A methionine flanked by small alanines and a nearby phenylalanine marks the helical site studied here. The target is the Rpn family recombination-promoting nuclease/putative transposase of Shimazuella soli, or possibly one domain of it, and its partner is a 66-residue minibinder. All structures and outcomes here are computed, and none has been measured.

Target sequence: MSMDKPELKKEMAALEYLSQDEEARMLYEMRMKALMDERSALATAEKRGEEKGIEKGKIEAIQNMLKFGVSISVLAKANNLTEEEVLKIKESMK

Starting binder: SEEEELEELLRGLSRAIREYKRKVEEARRRGSPQLPHLQFQYNIYQRAYQVLVEELQEARERERRQ

Structure prediction before any mutation:
């Protein structure tokens, strides 16, 4: 479904209004979807020989989240990296 | 407070995730060679979001015990 900007704004505002129970269900669904998408993308990348682009995309995402204010600790935990490895990625952002 | 800071981060990250979700769906529809790249960016944002949700839940638990 293609949504224009006013509909997207309403959807984001509704998300902020969600109850704690609805938040828990949405987070679970997002987590399960992310796990399945990751497995599918890994299989596809190996099949196409596109692993270099995946690694670059991973580094860029970590860098963007550091700029957004996500801590090194959170990013290390989320990616099964050491804090030193995430710090190295942060330092490469020049 | 810690809870308020985590909630603000989660709201901002949720917005970024939705933008990436849209890009992934468009790339899939077009058969774009960028699909694996976009998919991994989306997945990494999702993993960070989940870690922050766990931290928020722990912060809420600490406040209930006070």
């Amino acid at each position: 479904m293609s949504m224009d900007k006013p509909e997207l704004k309403k959807e984001m505002a509704a998300l902020e209004y969600l109850s704690q129970d609805e938040e828990a269900r949405m987070l679970y669904e997002m987590r399960m979807k992310a796990l399945m998408d990751e497995r599918s993308a890994l299989a596809t990348a190996e099949k196409r020989g596109e692993e270099k682009g995946i690694e670059k995309g991973k580094i860029e995402a970590i860098q963007n989240m550091l700029k957004f204010g996500v801590s090194i600790s959170v990013l290390a935990k989320a990616n099964n990296l050491t804090e030193e490895e995430v710090l190295k990625i942060k330092e490469s952002m020049k | 407070s810690e809870e308020e800071e985590l909630e603000e981060l989660l709201r901002g990250l949720s917005r970024a995730i939705r933008e990436y979700k849209r890009k992934v769906e468009e790339a899939r529809r077009r058969g774009s060679p960028q699909l694996p790249h976009l998919q991994f960016q989306y997945n990494i944002y999702q993993r960070a979001y989940q870690v922050l949700v766990e931290e928020l839940q722990e912060a809420r638990e600490r406040e209930r015990r006070q």

Every mutation is in the binder, and each round builds on the running best, initially the starting design.

Binder Ala48 rests on target Met65, and binder Tyr49 on target Leu27. Would p.Ala48Leu with p.Tyr49Phe help or hurt the interaction?

Result: Hurt, the prediction says, so the starting design stays. No reliable pose emerges. Leucine may crowd Met65, but the mutations are not tested separately.

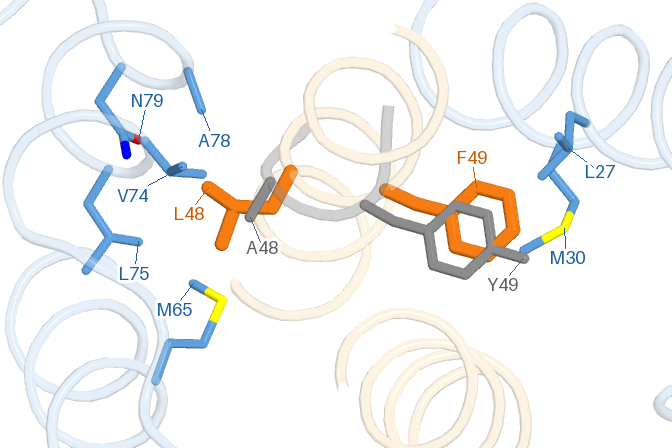
p.Ala48Leu and p.Tyr49Phe overlaid on the earlier pose near target Met65 and Leu27, with old side chains gray, new ones orange and target residues blue. These views use one predicted model apiece and draw its polar contacts as dashes; only those that persist from model to model count as bonds in the text.

Consider p.Ile44Thr, where the isoleucine lies against target Lys58, Ala61 and Met65. Does it raise, lower or preserve binding?

Result: It raises predicted binding greatly and becomes the running best. Thr44 keeps only Ala61, while binder Asn43 gains a hydrogen bond to the target's Ala34 backbone and binder Tyr45 to target Asn64. The smaller side chain probably lets the helices settle together.

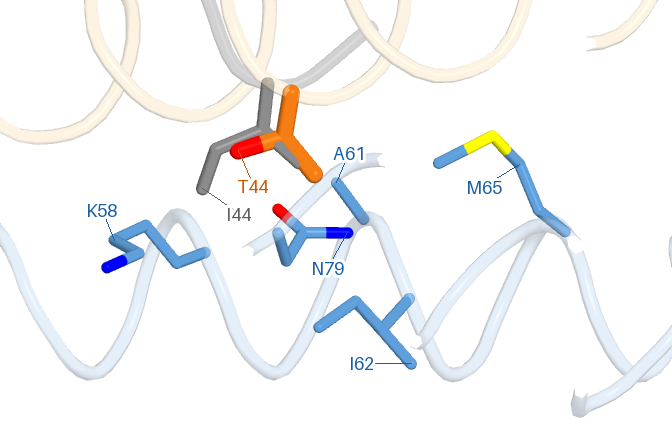
p.Ile44Thr beside target Lys58, Ala61 and Met65.

Binder Ile17 grazes target Met30, while binder Arg47 forms a salt bridge with target Glu38 and touches Ala78. Would p.Ile17Val with p.Arg47Glu make the binder worse or better?

Result: Far worse in the model, and both are dropped. Val17 sits against Met30 and Glu47 retains Ala78, but the salt bridge disappears. Placing a negative charge near Glu38 is the likely cost.

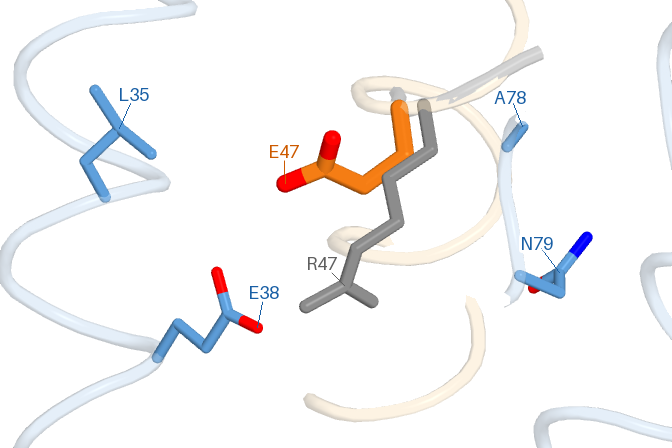
p.Arg47Glu with target Glu38, Ala78 and Asn79.

Suppose p.Ala48Leu returns with p.Leu52Tyr, changing the residues that cover target Met65 and Val74, respectively. Would that be an upgrade?

Result: No, a large predicted downgrade, which is discarded. Again there is no trustworthy pose, perhaps because this hydrophobic patch cannot accommodate the extra bulk.

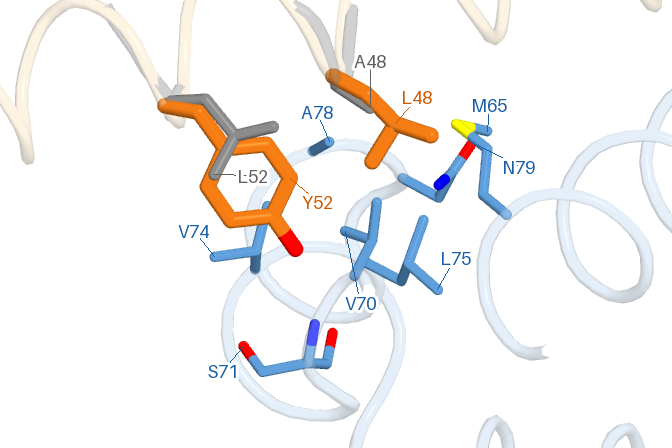
p.Ala48Leu and p.Leu52Tyr overlaid on the earlier pose near target Met65 and Val74.

Binder Asn43 bonds to the target's Ala34 backbone and leans on Ala34 and Glu38. What would p.Asn43Gln do to target engagement?

Result: Much weaker engagement is expected, so asparagine stays. The longer amide bonds to the target's Asp37 backbone instead, the pose moves, and binder Arg28 loses its salt bridge to Asp37. The relocated bond may pull the binder out of register.

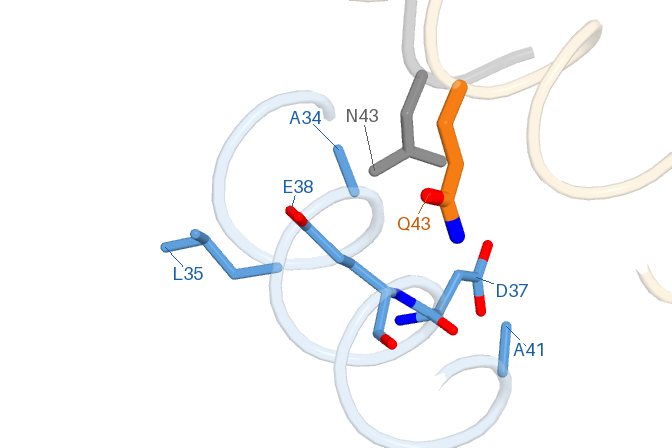
p.Asn43Gln among target Ala34, Asp37 and Glu38.

Binder Glu5 has no lasting target contact, while binder Gln41 touches target Gly57 and Ala61 and hydrogen-bonds to Glu60. Would p.Glu5Met with p.Gln41Ala help or hurt?

Result: Help, by prediction, and both join the running best. Met5 also lacks a steady partner, Ala41 keeps Gly57, and binder Tyr20 now bonds to Glu60. Alanine plausibly suits the flat surface at a glycine, though its contribution is not isolated.

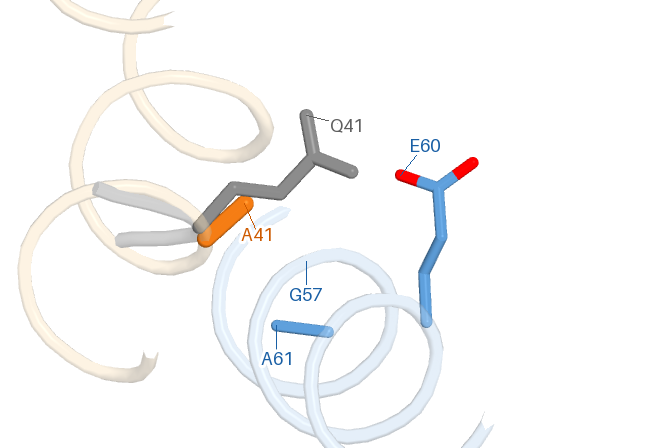
p.Gln41Ala facing target Gly57, Glu60 and Ala61.

Consider p.Tyr49Leu, replacing the ring that lies on target Leu27. Does it raise, lower or preserve binding?

Result: It roughly preserves predicted binding and is not adopted. Leu49 only brushes target Met30, suggesting that the ring's contact is dispensable.

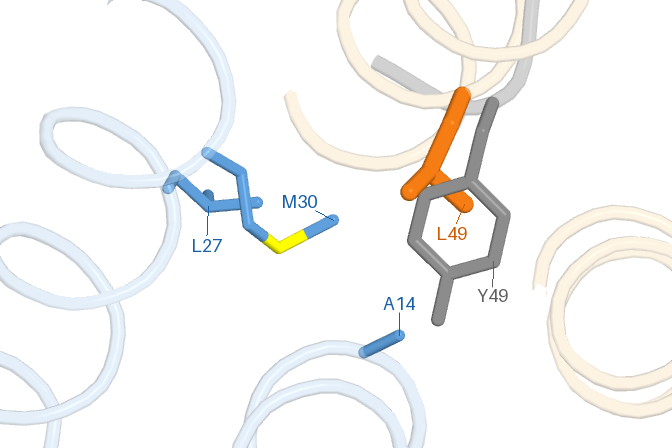
p.Tyr49Leu near target Leu27 and Met30.

Binder Glu54 only just reaches target Lys77. Would p.Glu54Thr make the binder worse or better?

Result: Neither, in the model, so glutamate remains. Thr54 has no persistent contact, and there was probably little to lose in this pose.

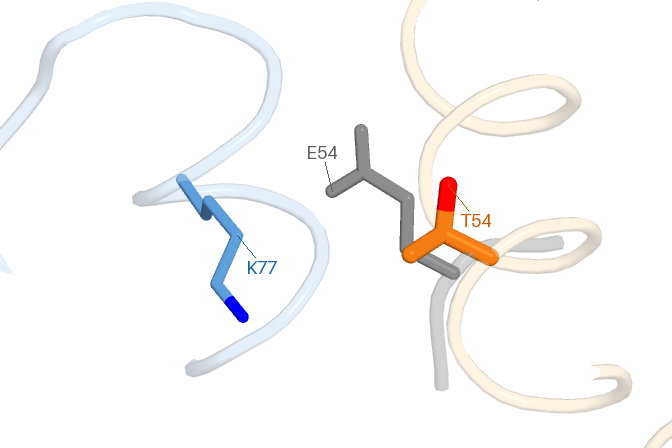
p.Glu54Thr near target Lys77.

Binder Pro36 touches target Ala45, and binder Phe40 spans target Glu38, Leu42 and Ile54. Suppose we introduce p.Pro36Trp and p.Phe40Leu. Is that an upgrade?

Result: No, a predicted downgrade, and the pair is set aside. Trp36 reaches target Ala41, Thr44 and Arg48, and Leu40 meets Ile54 and Lys58. Hydrogen bonds from binder Tyr20 and the binder's Gly31 backbone vanish, possibly disturbed by the bulky tryptophan.

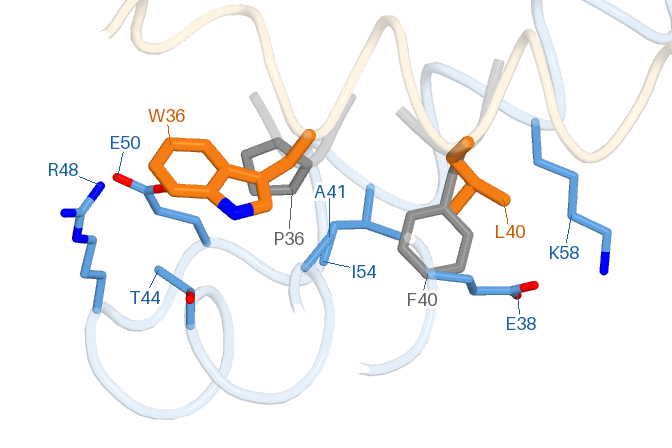
p.Pro36Trp and p.Phe40Leu with target Ala41, Thr44, Arg48, Ile54 and Lys58.

Binder Leu9 lies on target Phe68, binder Asn43 bonds to the target's Ala34 backbone, and binder Val51 covers target Val74, Lys77 and Ala78. What follows for engagement from p.Leu9Pro, p.Asn43Asp and p.Val51Met together?

Result: Far weaker predicted engagement, and none is kept. In a shifted pose, Pro9 meets target Gly69 and Val70, Asp43 loses contact, and Met51 retains valine's partners. Proline may disrupt the first helix, and target Asp37 and Glu38 may repel the aspartate.

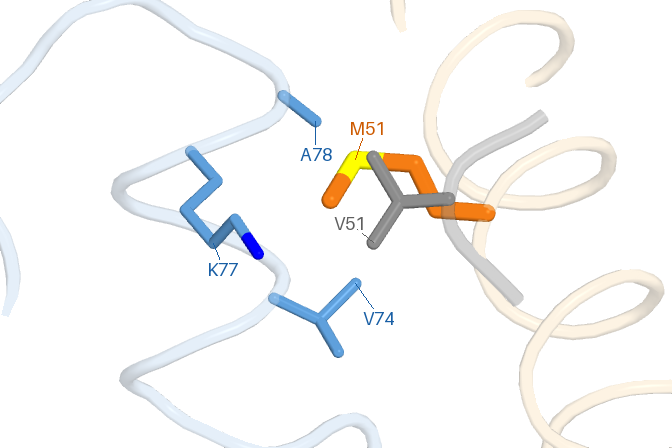
p.Val51Met against target Val74, Lys77 and Ala78.

Take the same Asn43 and Val51, by target Ala34 and Val74, respectively. Would p.Asn43Trp with p.Val51Lys help or hurt?

Result: Neither, really, as modelled, and the running best stands. The binder repositions, with Trp43 across target Ala34, Asp37, Glu38 and Ala41, and Lys51 on Val74 and Lys77. Broad packing may offset the missing hydrogen bond, so size alone cannot explain the earlier glutamine result.

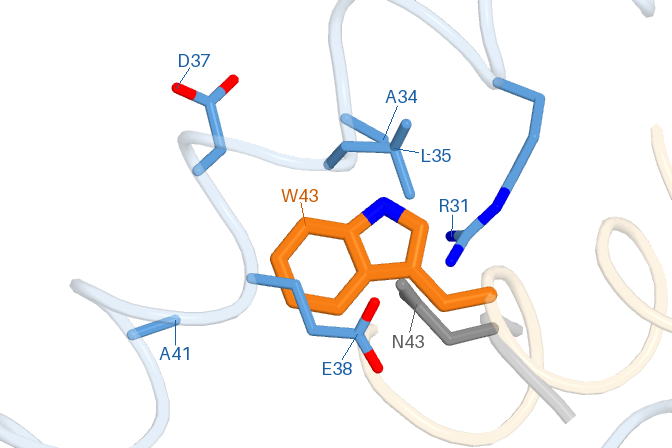
p.Asn43Trp over target Ala34, Asp37, Glu38 and Ala41.

Binder Gly12 skims target Phe68, binder Ala48 rests on target Met65, and binder Gln50 hydrogen-bonds to target Arg31. Do p.Gly12Val, p.Ala48Arg and p.Gln50Asp raise, lower or preserve binding?

Result: They lower predicted binding sharply and are discarded. No dependable pose is found, as with every enlargement of Ala48. Crowding at Met65 is a reasonable inference, although other mutations always accompany it.

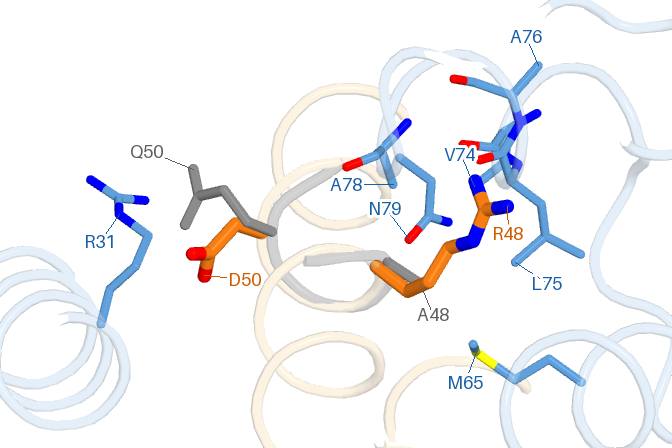
p.Ala48Arg and p.Gln50Asp overlaid on the earlier pose near target Met65 and Arg31.

Binder Phe40 contacts target Glu38, Leu42 and Ile54. Would p.Phe40Asn alone make the binder worse or better?

Result: Neither, by prediction, so it is not carried forward. The pose adjusts, and Asn40 touches Ile54 and bonds to the target's Lys58 backbone. An aromatic ring appears unnecessary here.

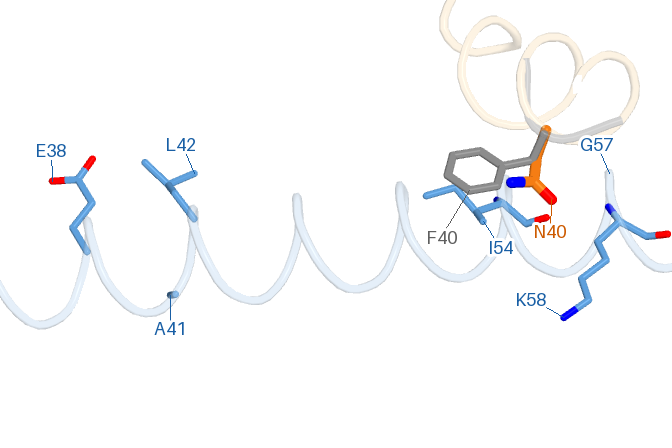
p.Phe40Asn beside target Ile54 and Lys58.

Suppose we combine p.Arg28Gln, p.Phe40Tyr and p.Gln50Tyr. The old residues pair with target Asp37, lie on Glu38, Leu42 and Ile54, and bond to Arg31, respectively. Is that an upgrade?

Result: No, a computed downgrade, leaving the running best unchanged. The pose shifts, Tyr40 bonds to Glu38, Tyr50 meets target Leu27 and Met30, and Gln28 has no steady partner. Losing the salt bridge may outweigh those gains.

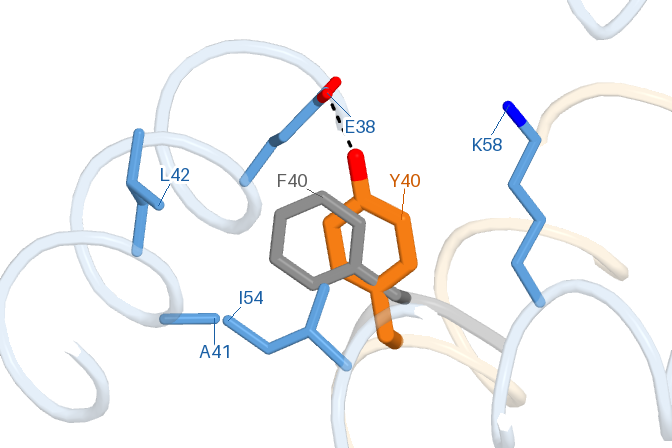
p.Phe40Tyr with target Glu38 and Ile54.

Binder Gln39 touches target Asp37, Glu38 and Ala41, and binder Tyr49 covers target Leu27. How would p.Gln39Ile with p.Tyr49Gly affect engagement?

Result: Weaker engagement is predicted, and both are dropped. Ile39 keeps Asp37 and Ala41, while Gly49 hardly reaches Leu27. Glycine may loosen the helix, and isoleucine may suit its acidic neighbours poorly.

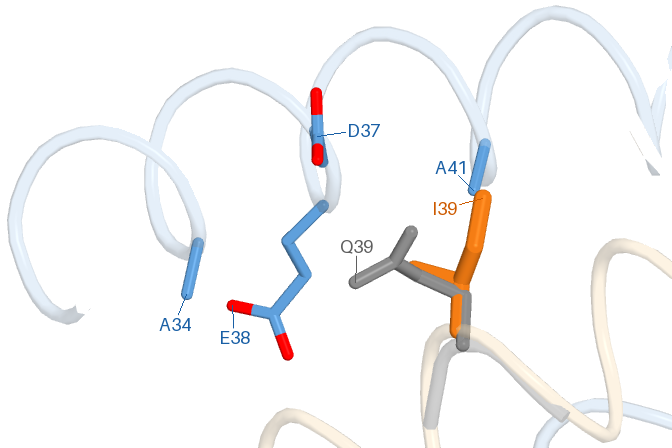
p.Gln39Ile near target Asp37, Glu38 and Ala41.

Binder His37 lies along target Gly53, Lys56 and Gly57 and bonds to Glu60. Binder Phe40 covers target Glu38, Leu42 and Ile54, and binder Tyr42 grazes target Ala34. Would p.His37Thr, p.Phe40Gly and p.Tyr42His help or hurt?

Result: Help, according to the model, and all are kept. In a new pose, Thr37 bonds to the Gly53 backbone and touches Lys56. Gly40 skims target Ile54, Gly57 and Lys58, and His42 makes no lasting contact. Less bulk may allow a closer approach to the glycine-bearing helix, but no single mutation can take the credit.

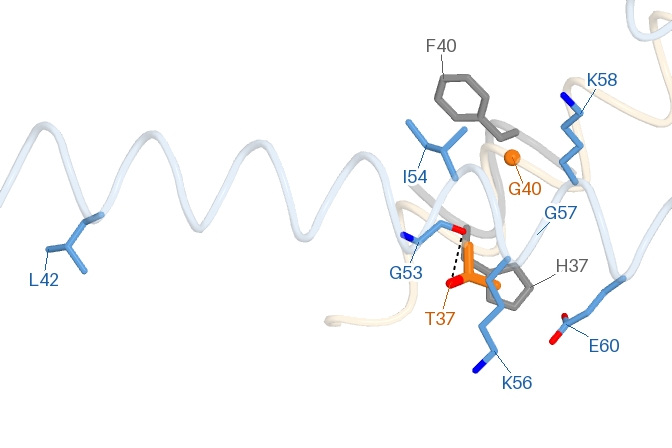
p.His37Thr and p.Phe40Gly along target Gly53, Ile54, Lys56 and Gly57.

This design is the overall best, with a confidently modelled interface and far better predicted binding than the start. It carries p.Glu5Met, p.His37Thr, p.Phe40Gly, p.Gln41Ala, p.Tyr42His and p.Ile44Thr.

Final binder: SEEEMLEELLRGLSRAIREYKRKVEEARRRGSPQLPTLQGAHNTYQRAYQVLVEELQEARERERRQ

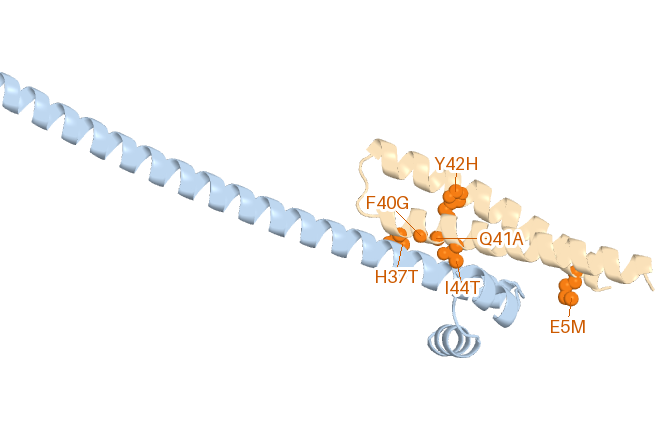
The final complex, with the target pale blue, the binder pale orange and side chains that differ from the start as orange spheres.

The predictions favor small side chains along the target helix from Gly53 to Met65: threonine at binder positions 37 and 44, alanine at 41 and 48, and glycine at 40 in combination. Only Thr44 shows its benefit in isolation. Hydrophobic packing surrounds these, with binder Leu9, Leu13 and Tyr45 over the target patch of Ala61, Met65, Phe68 and Val70, and binder Val51 and Leu52 on target Val74. At the edge, binder Arg47 hydrogen-bonds to target Asn79 and the Ala78 backbone, and binder Glu54 pairs with target Lys77, though threonine is tolerated there in an earlier pose.

The predictions argue against glutamine at binder position 43 and, less certainly because the mutations come in groups, against bulk at 48, acidic residues near target Asp37 and Glu38, and proline within the binder's first helix.